# Reshaping a minibinder against a type I restriction-modification specificity protein

The target, a type I restriction-modification DNA specificity domain-containing protein from Flavobacteriaceae, has the sequence: MKLSNIAKITSGINGRRNPEGSIYYLSARDFISSHEIDTQTAPSLMPSSKMDRHFLEKGDVLVLSKGHHGFTAHTYQGEKQPAVASSIFMVLKNIESTVMPKYLVWFINLSTTQNELIKYGRGSVLPAINKTILGDLTIDVPDLKTQHIIVTLDQLKKQETRIIKQLDQLKTTKLELQLKSKTI

The starting binder, 63 residues long, has the sequence: MILSLSEAKKQLKYYEKFLKENPDDIKSLFSGDDDDDDDIIKMLRTPLNLFKTFIRYEETLSQ

The site is a helical stretch of the target from Lys145 to Lys174, where leucines and isoleucines lie among charged and polar residues. The binder meets it with an N-terminal loop and two helices. However plausible they seem, all structures and binding effects here are computed, not measured. Each mutant is built on the best design so far, called the current lead, and compared with it.

## The N-terminal loop and the flanking helices

Consider L3I. The predicted call is essentially no change in binding. Leu3, in the binder's loop, rests on the target's Arg162 and Ile163 and makes a backbone hydrogen bond to Gln166. Isoleucine keeps the bond but loses the packing, while neighbouring Ile2 settles against Gln166, perhaps in compensation. The starting design remains the current lead.

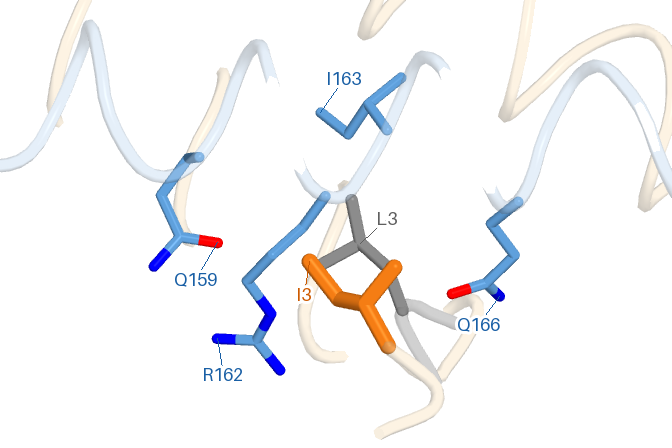
The L3I swap beside target Arg162, Ile163 and Gln166, with the old side chain gray, the new one orange and target residues blue. Here and below, any dashes link polar atoms that lie close in one sampled model; the text follows the consensus of the predictions, so the two can differ.

What E58M does to predicted binding is next to nothing. Glu58, on binder helix 2, lies against the target's Leu170. Methionine might seem a better partner for leucine, but it only grazes it, and Ile2 again picks up Gln166. The swap is not kept.

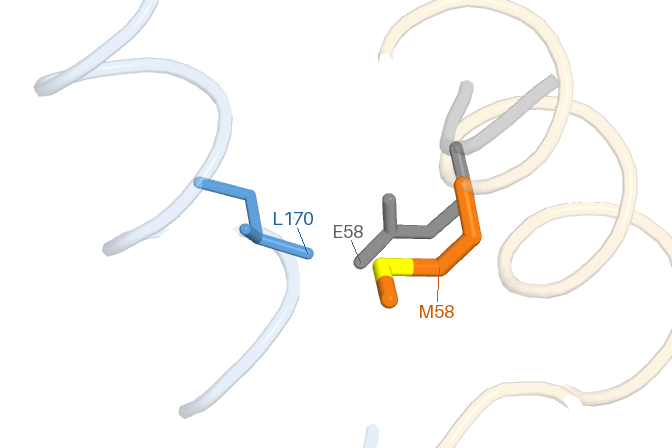
The E58M swap beside target Leu170.

In the L3I/Y15N/F54Y mutant, modelled recognition of the target is far poorer than in the current lead. No reliable bound arrangement emerges, so only the old contacts can guide us. Binder Tyr15 covers the target's Thr152 and Leu156, and Phe54 covers Gln166, Leu167 and Leu170. Since L3I alone is tolerated, suspicion falls on shrinking one ring to a polar amide, adding a hydroxyl to the other, or both.

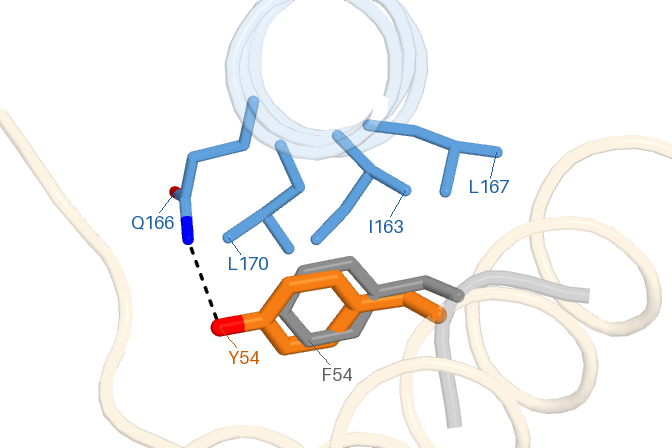
The F54Y swap with target Ile163, Gln166, Leu167 and Leu170.

Against the current lead, N22F/I26V/F51L likely loses on binding. On helix 1, Phe22 and Val26 gain packing on the target's Lys145 and Leu153, respectively, where the old residues hardly reached the surface. On helix 2, Leu51 holds Ile163 but gives up the contact Phe51 made with Gln159. The binder's loop also releases Arg162. These losses may outweigh the gains, though this mutant cannot single out a cause.

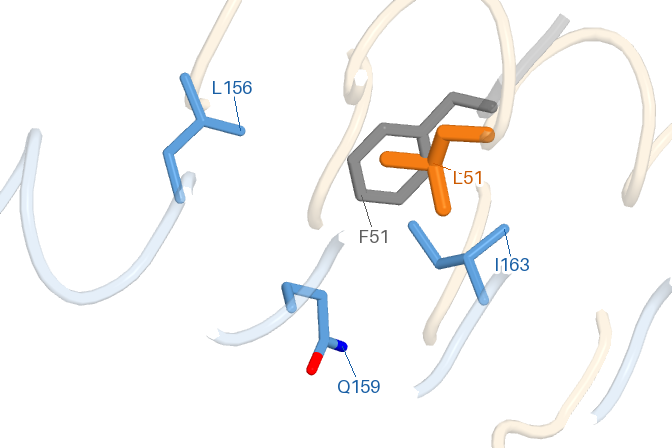
The F51L swap with target Leu156, Gln159 and Ile163.

Computed for I2L/L3I/Q11R: about the same binding. Residue 2 trades its backbone hydrogen bond to the target's Arg162 for packing on Gln166, and Ile3 this time retains the contacts of Leu3. On helix 1, Arg11 packs on Gln159 as glutamine did and adds a hydrogen bond, but it brings positive charge close to Arg162. The effects may cancel, and the current lead stands.

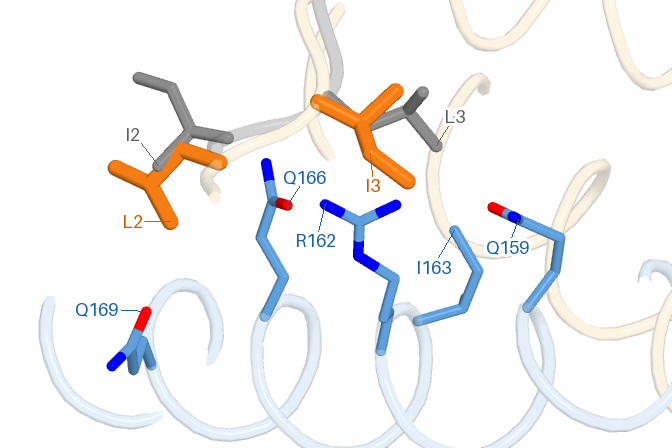
The L3I and I2L swaps near target Arg162, Ile163 and Gln166.

## The middle of the site

For P47M, the predicted call is enhanced binding. Pro47, on binder helix 2, touches the target's Leu156 and Glu160. Methionine keeps both partners, and binder Phe51 now reaches Leu156 too. A flexible nonpolar side chain plausibly fills this space better, and removing proline may also relax the helix. This mutant becomes the current lead.

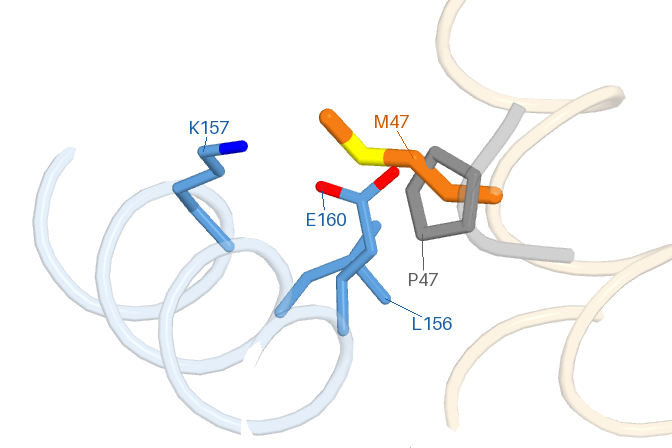
The P47M swap with target Leu156, Lys157 and Glu160.

What Q11Y is expected to do to binding is reduce it. Tyrosine packs on the target's Gln159 just as Gln11 does, and binder Tyr14 gains a contact with Thr152, so the contacts do not explain the decline. Given that arginine was tolerated in a combined mutant, this polar spot may prefer a flexible side chain to a rigid ring. Gln11 stays.

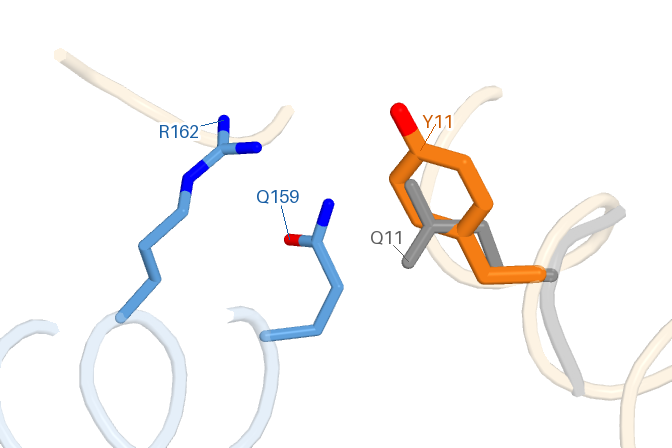
The Q11Y swap near target Gln159 and Arg162.

In the L50V mutant, predicted recognition improves over the current lead. Leu50, on helix 2, contacts the target's Glu160 and Ile164, and the smaller valine keeps these while adding Ile163. Elsewhere, binder Met47 reaches Lys157 and Gln11 forms a hydrogen bond to Gln159. Trimming the side chain apparently lets the surfaces seat more closely. L50V joins P47M in the current lead.

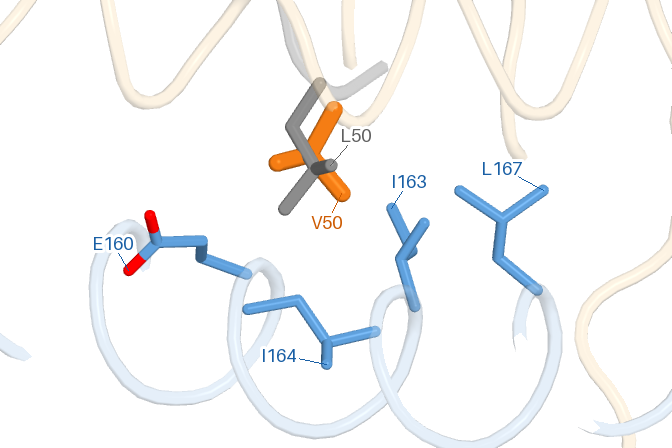
The L50V swap with target Glu160, Ile163 and Ile164.

Against the current lead, Y15W likely loses on binding by a wide margin. Tryptophan retains tyrosine's contacts with the target's Thr152 and Leu156 and adds Gln155. Binder Asn22 gains Ile149, while Leu3 slips off Arg162. These modest shifts hardly account for so large a drop, although the bulkier ring may disturb how helix 1 sits. Touching more of the target does not guarantee a better fit, and Tyr15 stays.

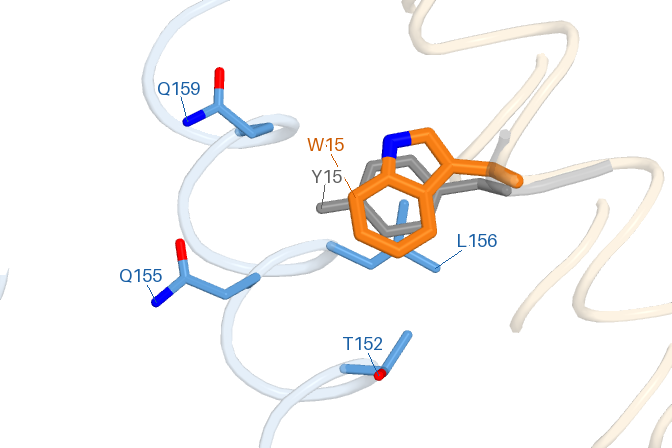
The Y15W swap with target Thr152, Gln155 and Leu156.

Computed for F51L alone: much weaker binding. In the current lead, Phe51 spans the target's Leu156, Gln159 and Ile163, whereas leucine reaches only Ile163. Binder Leu3 also loses Arg162, and a new contact between Phe18 and Leu153 does not make up the difference. The broad ring seems necessary to bridge this hydrophobic centre, which suggests that F51L also contributed to the decline of N22F/I26V/F51L.

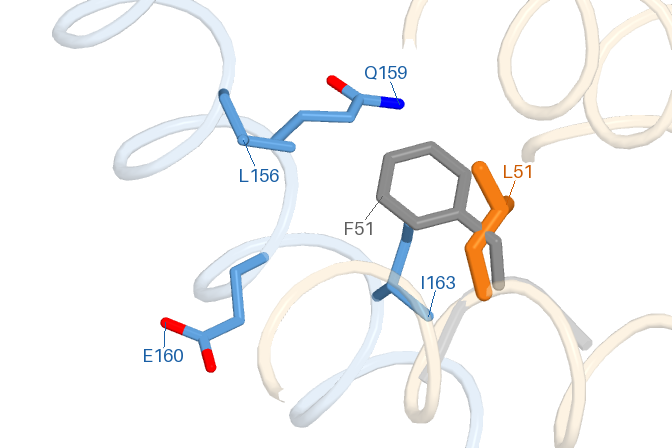
The F51L swap with target Leu156, Gln159, Glu160 and Ile163.

## Helix 1 near Lys145 and Ile149

Take L29P, for which the predicted call is reduced binding. Binder Leu29 lies on the target's Ile149, but proline finds no lasting partner. Neighbouring Phe30 comes off Leu153, while Asn22 and Ile26 move onto Ile149 and Leu153. Proline cannot donate a backbone hydrogen bond, so it probably distorts helix 1 as well as removing a nonpolar contact. Leu29 is retained.

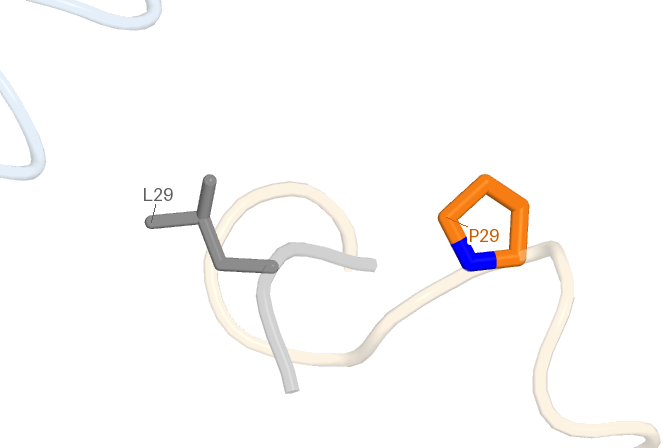
The L29P swap, with the old binder superposed on the new pose and no target residue near enough to draw.

D25N does essentially nothing to modelled binding. Binder Asp25 packs on the target's Lys145 and Ile149 and forms a salt bridge with the lysine. Asparagine, similar in shape but uncharged, preserves the packing without the bridge. This charge pair therefore seems to contribute little, as is common where water competes at the edge of an interface. The current lead is unchanged.

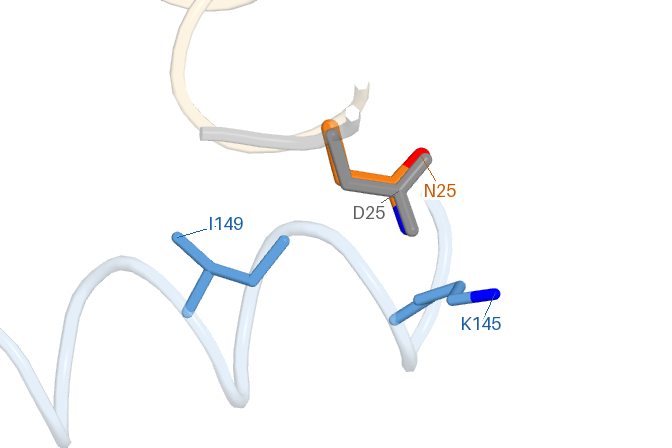
The D25N swap with target Lys145 and Ile149.

## The Arg162 to Lys174 stretch

In the I2K mutant, predicted recognition is about equal to that of the current lead. Ile2 here only brushes the target's Arg162 and Gln166, and lysine lays its chain against Gln166. Accepting a charge in place of a hydrophobic group suggests that this loop position is largely exposed. The swap is not carried forward.

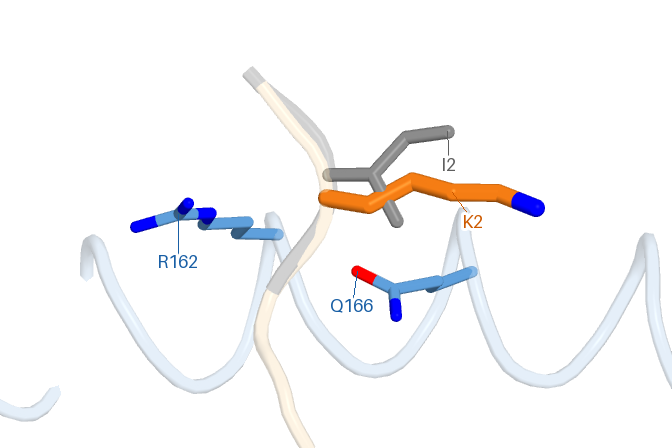
The I2K swap near target Arg162 and Gln166.

Against the current lead, F18Y/F54M/Y57L likely loses heavily on binding. The model cannot place this mutant with confidence. Before the swaps, binder Phe18 covers the target's Ile149 and Thr152, Phe54 covers Ile163, Gln166 and Leu170, and Tyr57 covers Leu167, Leu170 and Lys171. Removing the helix 2 rings could strip much of the cover from this nonpolar patch, but the new hydroxyl at position 18 may also be at fault.

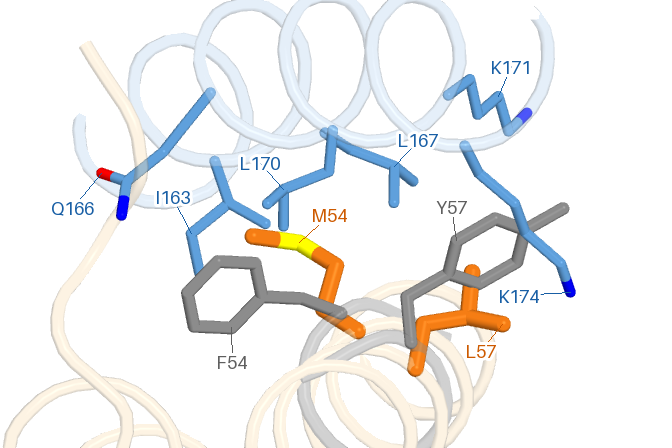
The Y57L and F54M swaps, superposed on the earlier design's pose, with target Ile163, Gln166, Leu167, Leu170 and Lys171.

Computed for M1E/L3I/L61F: tighter binding. Glu1 keeps the backbone hydrogen bond that Met1 made to the target's Arg162 and adds packing on Ile32, in a target loop. Ile3 holds Ile163 and Gln166 but leaves Arg162, and Ile2 rests on Gln166. On helix 2, Phe61 lies against Lys174, whereas Leu61 touched Leu170, which binder Glu58 also releases. Negative charge near an arginine and a ring along a lysine chain are both reasonable chemistry, but no swap can be credited separately. All three enter the current lead.

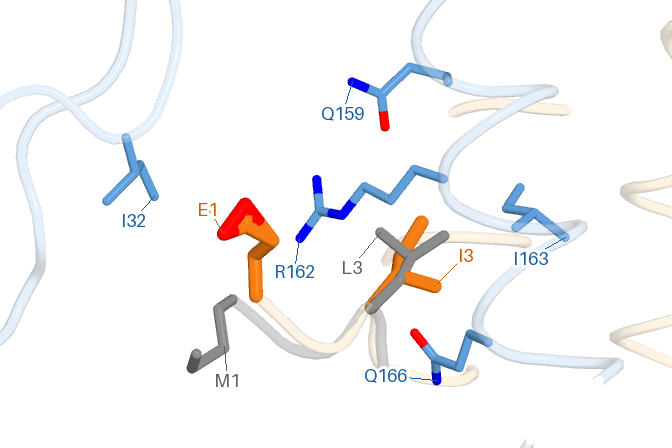
The L3I and M1E swaps with target Ile32, Arg162, Ile163 and Gln166.

## The assembled interface

The best design carries M1E/L3I/P47M/L50V/L61F. It has a confidently modelled interface and is predicted to bind far better than the starting design.

Its sequence is: EIISLSEAKKQLKYYEKFLKENPDDIKSLFSGDDDDDDDIIKMLRTMLNVFKTFIRYEETFSQ

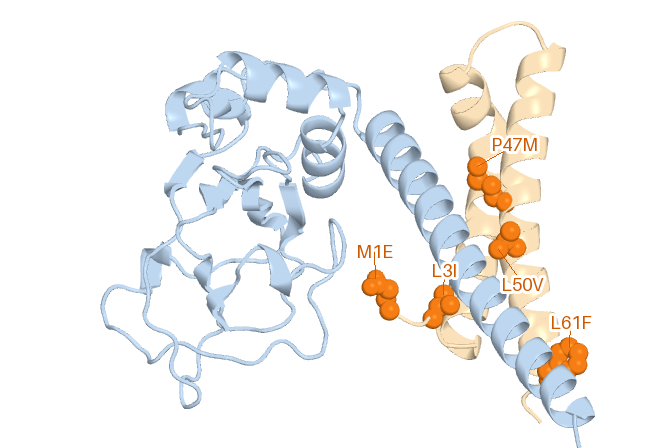
The final complex, with the target pale blue, the binder pale orange and the side chains that differ from the start shown as orange spheres.

## What the target wants from a binder

The predictions favor closely fitted nonpolar cover over the target's Leu156 and Ile163. On the binder, this means phenylalanine at 51, flexible methionine at 47, compact valine at 50, and tyrosine rather than tryptophan at 15. Leu29 suits the target's Ile149, and Gln11 supplies a polar partner for Gln159. The rings of Phe18, Phe54 and Tyr57 appear worth keeping, although they were changed only in combination.

The edges look more permissive. The binder's loop hydrogen-bonds to Arg162 and Gln166 through its backbone and accepts several side chains, while the charges at binder positions 25 and 58 seem dispensable. Glu1, Ile3 and Phe61 are favored as a set.

The predictions argue against shrinking Phe51, enlarging Tyr15, placing tyrosine at 11, putting proline at 29, or altering several interface rings at once.